# Redesigning a nanobody against a Mangrovibacter transcriptional regulator

The target is a transcriptional regulator from Mangrovibacter, possibly a single domain of it: MSHQDIIQTLVEWIDEHIDQPLNIDVVAQKSGYSKWYLQRMFRGVMHQTLGDYIRQRRLAMAAEALRTTERPIFDIAMDYGYVSQQTFSRIFRRQFDRTPTDYRLQA

The starting nanobody, numbered sequentially along its chain: QVKLEESGGGLVQAGGSLRLSCAASGRTFSIFYMGWFRQTPGKERELVAAINWSGSKTHYADSVKGRFTISRDNAKSTVYLQMNSLKPEDTAVYYCAAGVSITRPDYWGPGTQVTVSS

Folding the sequences together gives this model.
């Protein structure tokens, strides 16, 4: 199995479990590789760190929830692992150039 | 902020090939579905092809399946549309789009004209 194949399978698993506590230790245990080797493979295939990938996917999932549900912004932030709505809003604004409230309200 | 710029459009004879490129600049390219839409005058934009953030999943309109291939290179922040076996009905303005879902893109490029002559 190539590094490409290993990492693509892992990415699919991460996406299916993105709403759970995920960090390098959890992903390494699932993959059966050491943290160091996993990060090396992940960077080689994905051109970003595993932590950055998880953070970015959570942000994208939160953005979709803002537009597809009526759930309170606080609940969405907590579900995707942000320590507070304030932290979520700051990170969200940096990526999308809009607050979560403004993003939700745009057509 | 994400900015999208298409290139590679032009005039081609039926049966020919073109490769469209879409360069993304700004913040994280890798969190978005990327897609190609096309529009002829007087009609709504239609989805041609889409690819998810990792490149692991693709979607094609029935009219282009087997002829068009979407791909992405996240290291270069670029998405491609390889168009083979082009037909006159493929003539349109092609737009690159990005978003957290393929049904509601957050960003659009200015478009590139593709003209297929018989």
């Amino acid at each position: 199995m190539s590094h490409q194949d290993i990492i693509q399978t892992l990415v699919e698993w991460i996406d299916e479990h993105i709403d759970q506590p995920l960090n390098i230790d959890v992903v390494a245990q699932k993959s059966g590789y050491s943290k160091w080797y996993l990060q090396r493979m992940f960077r080689g295939v994905m051109h970003q760190t595993l932590g950055d990938y998880i953070r970015q996917r959570r942000l994208a999932m939160a953005a979709e929830a803002l537009r597809t549900t009526e759930r309170p912004i606080f609940d969405i932030a907590m579900d995707y692992g942000y320590v507070s709505q304030q932290t979520f809003s700051r990170i969200f604004r940096r990526q999308f150039d809009r607050t979560p409230t403004d993003y939700r309200l745009q057509a | 902020q994400v900015k999208l710029e298409e290139s590679g459009g032009g005039l081609v004879q039926a049966g020919g090939s073109l490769r469209l490129s879409c360069a993304a600049s700004g913040r994280t390219f890798s969190i978005f579905y990327m897609g190609w839409f096309r529009q002829t005058p007087g009609k709504e934009r239609e989805l041609v092809a889409a690819i998810n953030w990792s490149g692991s999943k693709t979607h094609y309109a029935d009219s282009v399946k087997g002829r068009f291939t979407i791909s992405r290179d996240n290291a270069k922040s670029t998405v491609y549309l390889q168009m083979n076996s082009l037909k006159p009905e493929d003539t349109a303005v092609y737009y690159c789009a990005a978003g957290v879902s393929i049904t509601r893109p957050d960003y659009w490029g200015p478009g590139t004209q593709v003209t297929v002559s018989s």

All structures and binding changes here are computed predictions, and none has been confirmed by measurement.

## Design 1: p.Phe32Tyr

Would you expect p.Phe32Tyr, in the nanobody's CDR1, to destabilise the complex?

Result: No, the complex is likely stabilised. The ring still rests against target Phe96, and its new hydroxyl allows a hydrogen bond to target Gln95, probably adding a polar contact without sacrificing packing. Binder Ile31 also gains contacts with target Arg57 and Ala60. This design becomes the parent, the best so far and the base for further mutations.

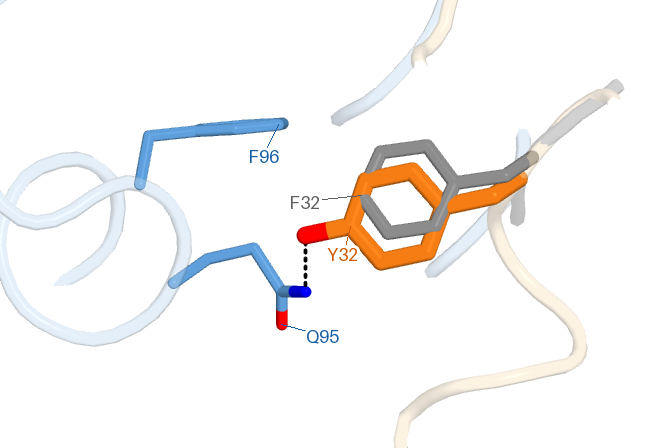
The p.Phe32Tyr site, with the old side chain gray, the new one orange, and target Gln95 and Phe96 blue. Here and below, any dashes link polar atoms that lie close in one sampled model; a bond that most other predictions lack is treated as absent in the text.

## Design 2: p.Ser56Phe

Would p.Ser56Phe, in CDR2, strengthen the binder's grip?

Result: Yes, predicted binding is much stronger. Serine only grazed target Gln8 and Glu12, whereas phenylalanine lies against target Gln8, Val11 and Met46. Covering this largely greasy patch seems to outweigh the polar contacts lost elsewhere, including a salt bridge from binder Asp106 to target Arg98. Phe56 is carried forward.

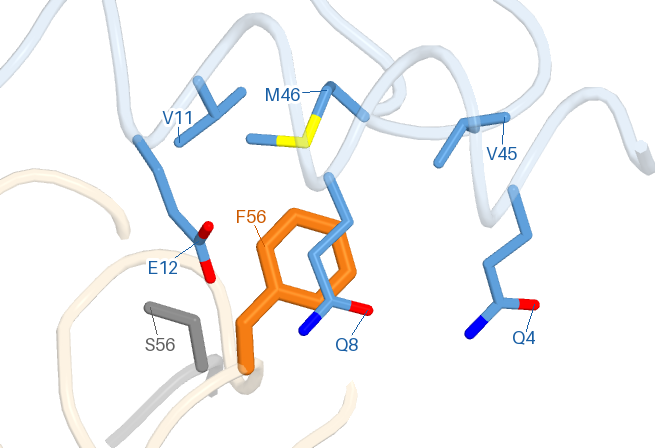
The p.Ser56Phe site with target Gln8, Val11, Glu12 and Met46.

## Design 3: p.Ile31Phe/p.Ser101Tyr/p.Asp106Ile/p.Tyr107Asn

With one CDR1 and three CDR3 mutations, is binding tightened or loosened?

Result: Greatly loosened, by the look of it, and the binder cannot be placed reliably. In the parent, Ile31 nestles against target Gln56, Leu59, Ala60 and Gln95, while Asp106 forms a salt bridge with target Arg67. Binder Ser101 and Tyr107 make only glancing contact. Crowding at 31 or the missing charge at 106 could be responsible, but neither is tested alone here. The parent stays.

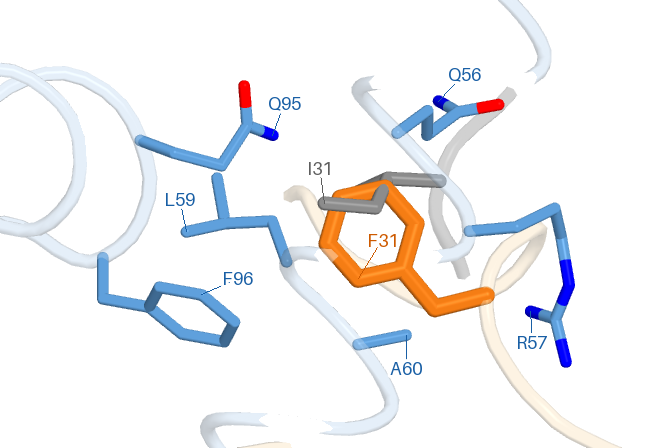
The p.Ile31Phe site with target Gln56, Leu59, Ala60 and Gln95.

## Design 4: p.Thr28Ser/p.Ile31Leu/p.Ser54Thr/p.Ser101Asn

Would you keep or drop this set, which spans all three CDRs?

Result: Keep it; predicted binding improves. In CDR1, Ser28 hydrogen-bonds to target Gln95 where threonine leaned on target Gln56, and Leu31 retains isoleucine's partners. In CDR2, Thr54 settles against target Met46 and Tyr53, where serine made little contact. In CDR3, Asn101 hydrogen-bonds to target Glu64, which also gains a salt bridge from binder Arg104. No single mutation can take the credit, and all four enter the parent.

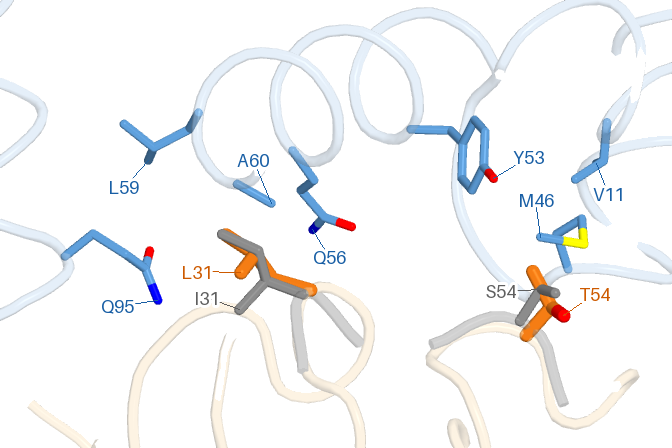
The p.Ile31Leu and p.Ser54Thr sites with target Met46, Tyr53, Gln56, Leu59, Ala60 and Gln95.

## Design 5: p.Ser28Leu/p.Leu31Asn/p.Trp53Leu/p.Arg104Trp

Had the parent carried these mutations, would it hold the target more firmly?

Result: No, far less firmly in the prediction, with no trustworthy pose. The set removes Ser28's hydrogen bond and Arg104's salt bridge, and makes the hydrophobic position 31 polar. It also replaces CDR2's Trp53, which lies against target Tyr53 and Arg57 and hydrogen-bonds to that tyrosine. Leucine offers neither the broad ring nor its donor group. The losses cannot be separated, and the parent is retained.

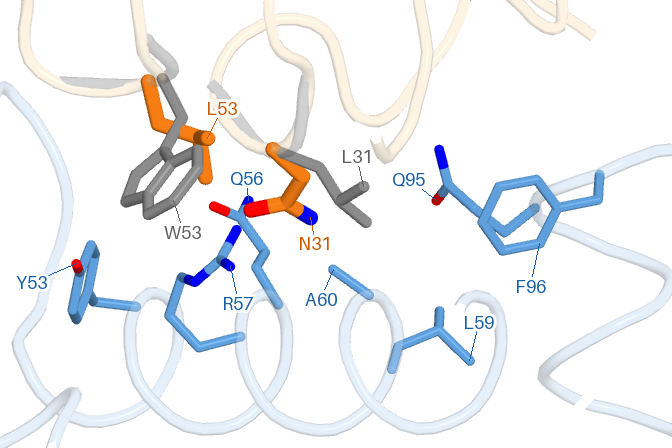
The p.Leu31Asn and p.Trp53Leu variant laid onto the parent's pose, with target Tyr53, Gln56, Arg57 and Leu59.

## Design 6: p.Ser30Gly/p.Tyr33Thr/p.Asn52Asp/p.Arg104Ile

Would you expect these mutations, two in CDR1 and one in each other CDR, to destabilise the complex?

Result: No, it is likely stabilised. Gly30 gives up a hydrogen bond to target Gln56, and Ile104 loses the salt bridge to target Glu64, only brushing target Arg67. Binder positions 33 and 52 have no steady target contact before or after. Elsewhere, binder Leu31 and Asp106 now reach target Phe96, and Phe56 reaches target Gln4. The loops may be settling better, but the mutated residues' own contacts do not explain the gain. This becomes the parent.

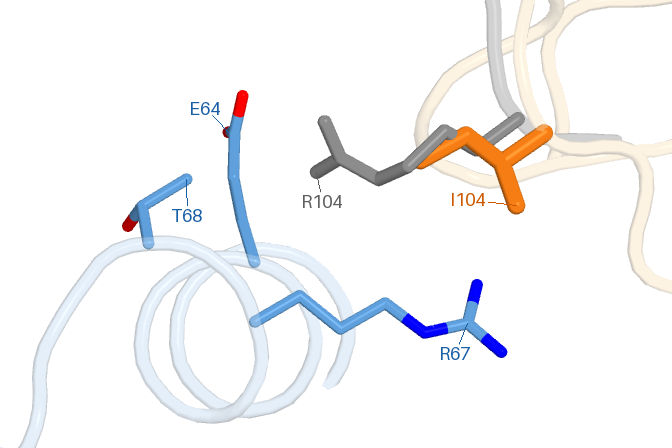
The p.Arg104Ile site with target Glu64, Arg67 and Thr68.

## Design 7: p.Leu31Gln

Would p.Leu31Gln, in CDR1, strengthen the grip?

Result: No, it weakens the predicted grip sharply. Leucine fits among target Gln56, Leu59, Ala60, Gln95 and Phe96. Glutamine adds hydrogen bonds to target Gln95 and the Gln56 backbone, but loses touch with Leu59 and Phe96. Those bonds apparently cannot repay the lost hydrophobic packing and the cost of pulling an amide out of water. Leu31 stays.

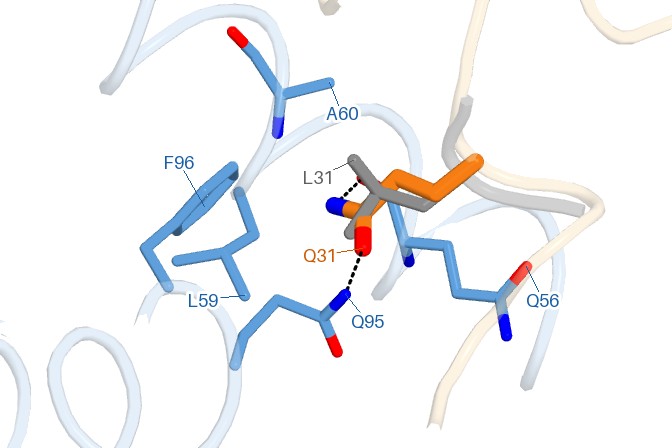
The p.Leu31Gln site with target Gln56, Leu59, Ala60, Gln95 and Phe96.

## Design 8: p.Leu31Phe/p.Thr54Lys/p.Asp106Phe/p.Tyr107Asp

With these mutations across the three CDRs, is binding tightened or loosened?

Result: Loosened considerably, it appears, and the pose is uncertain. The set puts a bulky ring at 31 and a charge where Thr54 meets target Met46. It also removes Asp106, which in this parent pairs with target Arg67 and Arg98, and Tyr107, which hydrogen-bonds to target Asp97 and the backbone of Gln95 and Phe96. Any of these could be costly. The parent is unchanged.

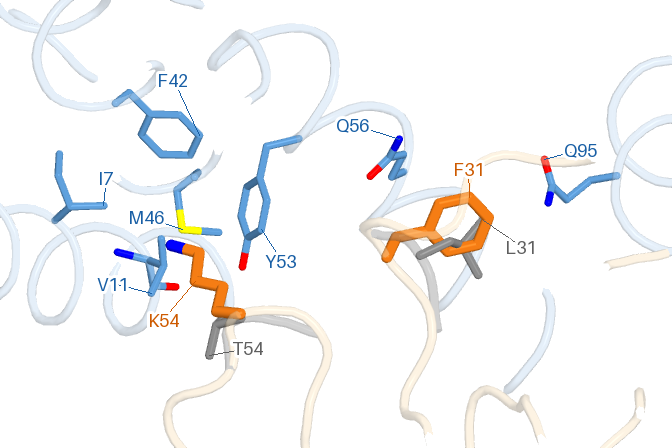
The p.Leu31Phe and p.Thr54Lys variant laid onto the parent's pose, with target Met46, Tyr53, Gln56 and Gln95.

## Design 9: p.Tyr32Ser/p.Thr54Ile/p.Phe56Ile/p.Tyr107Ser

Would you keep this variant or drop it?

Result: Drop it; predicted binding suffers badly, and no dependable pose emerges. Binder Tyr32 and Tyr107 both lie against target Phe96 in the parent, and serine is probably too short to replace either. The two CDR2 isoleucines offer hydrophobic bulk where Thr54 and Phe56 meet target Met46, but no flat ring. With three aromatics removed together, the blame cannot be assigned.

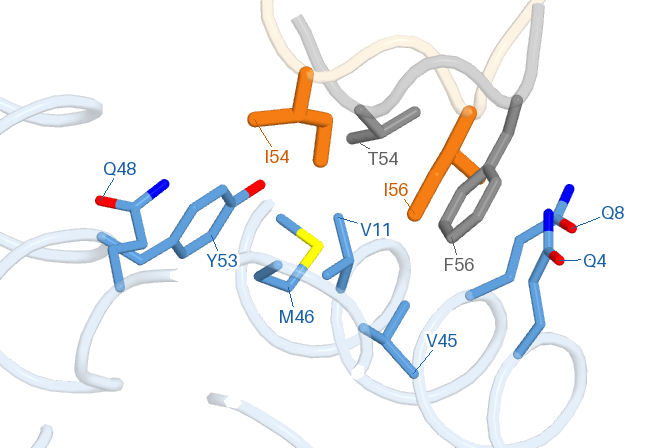
The p.Phe56Ile and p.Thr54Ile sites with target Gln8, Val11, Met46 and Tyr53.

## Design 10: p.Ile104Arg

With arginine back at CDR3 position 104, would the binder hold on more firmly?

Result: No, about as firmly as before, by prediction. Where isoleucine skimmed target Arg67, arginine packs against it and restores the salt bridge to target Glu64. Binder Asn101 also regains its hydrogen bond to Glu64. However, binder Asp106 and Tyr107 each lose a contact, so the changes may cancel. This suggests that Design 6 owed its gain to its other mutations. The parent keeps Ile104.

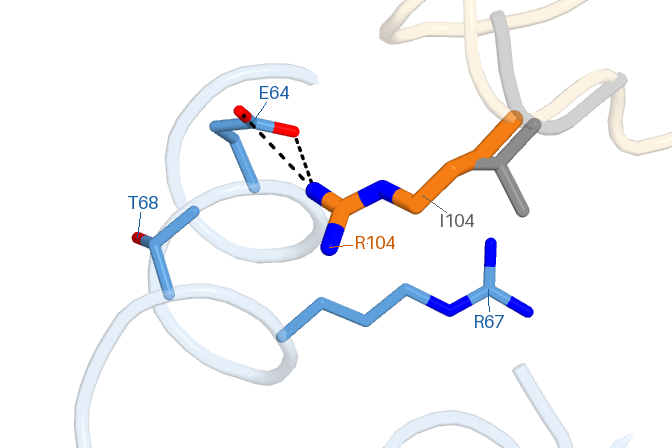
The p.Ile104Arg site with target Glu64, Arg67 and Thr68.

## Design 11: p.Asp106Ser

Would you expect p.Asp106Ser, in CDR3, to destabilise the complex?

Result: Yes, it is likely destabilised severely. Aspartate forms salt bridges with target Arg67 and Arg98, hydrogen-bonds to target Tyr103 and touches target Phe96. Serine keeps only faint contact with Tyr103, and neighbouring binder Tyr107 loses its hold on Phe96. A carboxylate between the two arginines seems to anchor this end of the loop. Asp106 stays.

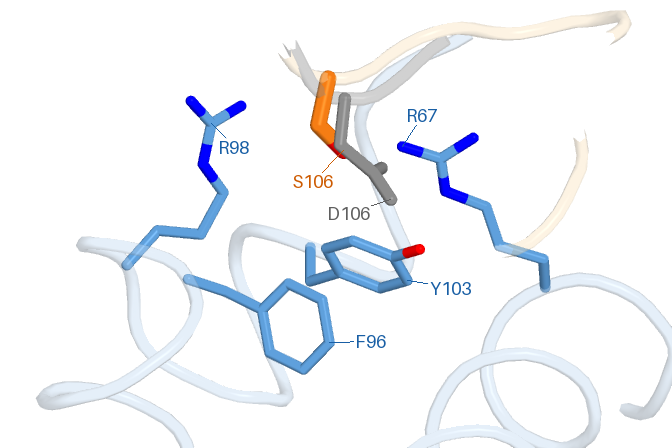
The p.Asp106Ser site with target Arg67, Phe96, Arg98 and Tyr103.

## Design 12: p.Arg27Glu/p.Gly30Tyr/p.Trp53Asp/p.Ile104Glu

Would three acidic residues and a tyrosine at these CDR positions strengthen the grip?

Result: No, the predicted grip is far weaker, and the binder's placement is unreliable. Glu27 might have relieved the like-charge pairing of binder Arg27 with target Arg94, and Glu104 might have paired with target Arg67. But Tyr30 adds bulk near target Gln56, and Asp53 removes the ring that covers target Tyr53 and Arg57. Any benefit is hidden in the combination, and the parent stands.

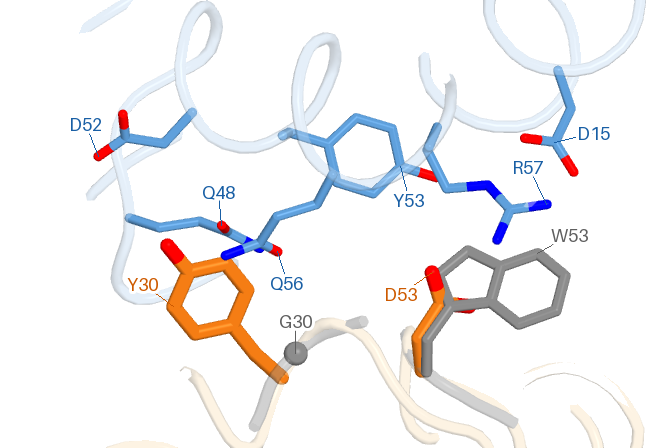
The p.Trp53Asp and p.Gly30Tyr variant laid onto the parent's pose, with target Tyr53, Gln56 and Arg57.

## Design 13: p.Leu31Gly

With p.Leu31Gly in CDR1, is binding tightened or loosened?

Result: Much looser, judging by the model. Glycine makes a backbone hydrogen bond to target Gln56 but leaves leucine's pocket empty, and binder Arg27 and Ser28 lose their hydrogen bonds to target Gln95. Together with the glutamine result, this suggests the pocket needs filling with something nonpolar. Leu31 is retained.

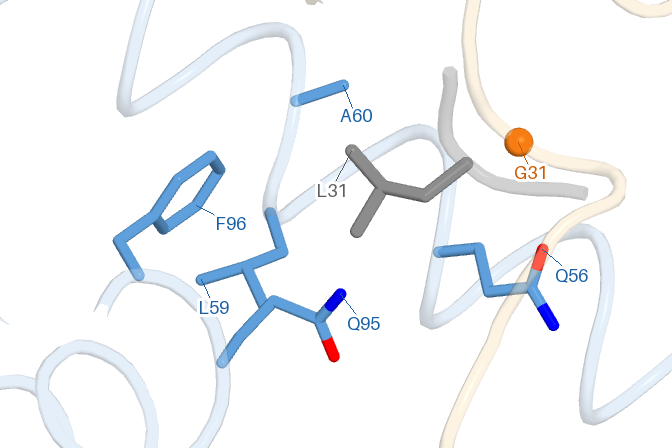
The p.Leu31Gly site with target Gln56, Leu59, Ala60, Gln95 and Phe96.

## Design 14: p.Phe56Lys

Would you keep or drop the CDR2 variant p.Phe56Lys?

Result: Drop it; predicted binding falls steeply. Phenylalanine covers target Gln4, Gln8, Val11 and Met46, while lysine only brushes the two glutamines. Binder Thr54 also loses contact with Met46. Lysine is long, but its flexible chain and charged tip are probably a poor cover for a hydrophobic patch.

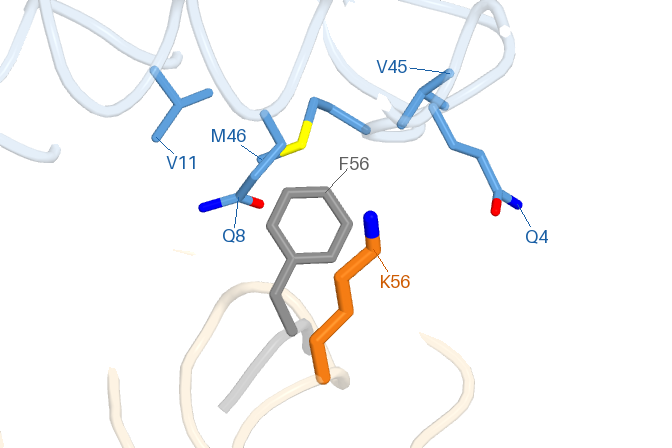
The p.Phe56Lys site with target Gln4, Gln8, Val11 and Met46.

## Design 15: p.Ser28Thr/p.Gly30Ser/p.Tyr32Phe/p.Phe56Ser

Had these CDR1 and CDR2 positions returned to their starting residues, would the binder hold on more firmly?

Result: No, it is predicted to hold much less firmly. Ser30 gains a hydrogen bond to target Gln48, but Thr28 and Phe32 lack the parent's bonds to target Gln95, and Ser56 leaves target Val11 and Met46 uncovered. The loss agrees with Designs 1 and 2, though each reversal's share is unknown. The parent stays.

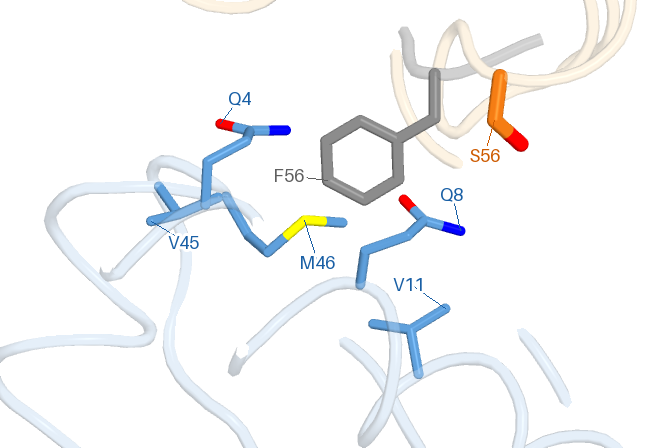
The p.Phe56Ser site with target Gln4, Gln8, Val11 and Met46.

## Design 16: p.Ser28Thr/p.Leu31Ile/p.Phe56Ser/p.Val100Pro

Would you expect these mutations to destabilise the complex?

Result: Yes, it is likely destabilised greatly, and no pose is convincing. Thr28 and Ile31 both served in earlier parents, so the other two are likelier suspects. Ser56 lacks the ring that meets target Val11 and Met46. In CDR3, proline could bend the backbone where Val100 rests on target Ala60, Ala63 and Phe96. The variant is set aside.

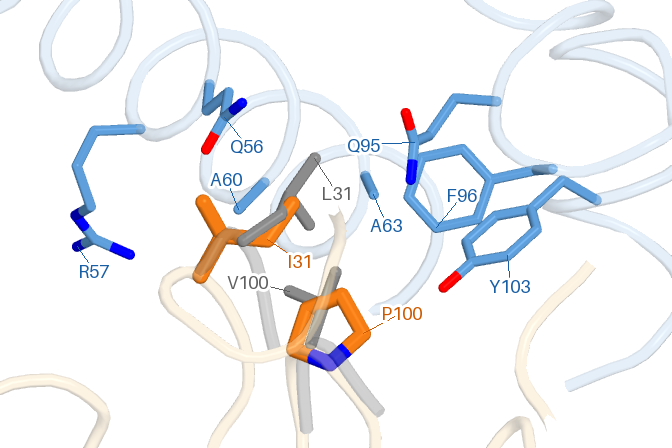
The p.Leu31Ile and p.Val100Pro sites with target Gln56, Ala60, Ala63 and Phe96.

## What this target wants from a binder

The best overall is Design 6, which has a confidently modelled interface and is predicted to bind far better than the starting nanobody: QVKLEESGGGLVQAGGSLRLSCAASGRSFGLYTMGWFRQTPGKERELVAAIDWTGFKTHYADSVKGRFTISRDNAKSTVYLQMNSLKPEDTAVYYCAAGVNITIPDYWGPGTQVTVSS

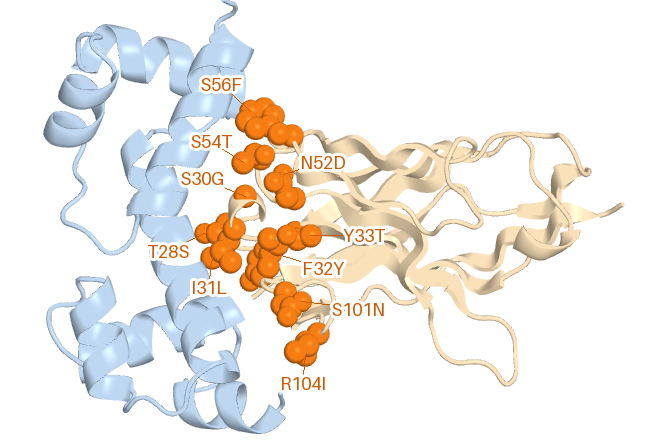
The whole final complex, with the target pale blue, the binder pale orange and side chains that differ from the start as orange spheres.

The predictions favor three anchors, each supported by single mutations. Binder position 31 wants a medium aliphatic side chain, leucine or isoleucine, beside target Leu59 and Ala60. Position 56 favors phenylalanine over target Val11 and Met46. Position 106 favors aspartate between target Arg67 and Arg98. Tyrosine at 32 adds a smaller predicted gain, bonding to target Gln95 while packing against Phe96.

Binder Trp53, Val100 and Tyr107 also carry modelled contacts and look worth preserving, although they were changed only in combinations. Position 104 accepts either isoleucine or arginine.

The predictions argue against glutamine or glycine at 31, serine or lysine at 56, and losing the charge at 106. They also discourage trading hydrophobic packing for extra hydrogen bonds, or assuming that every new salt bridge will help.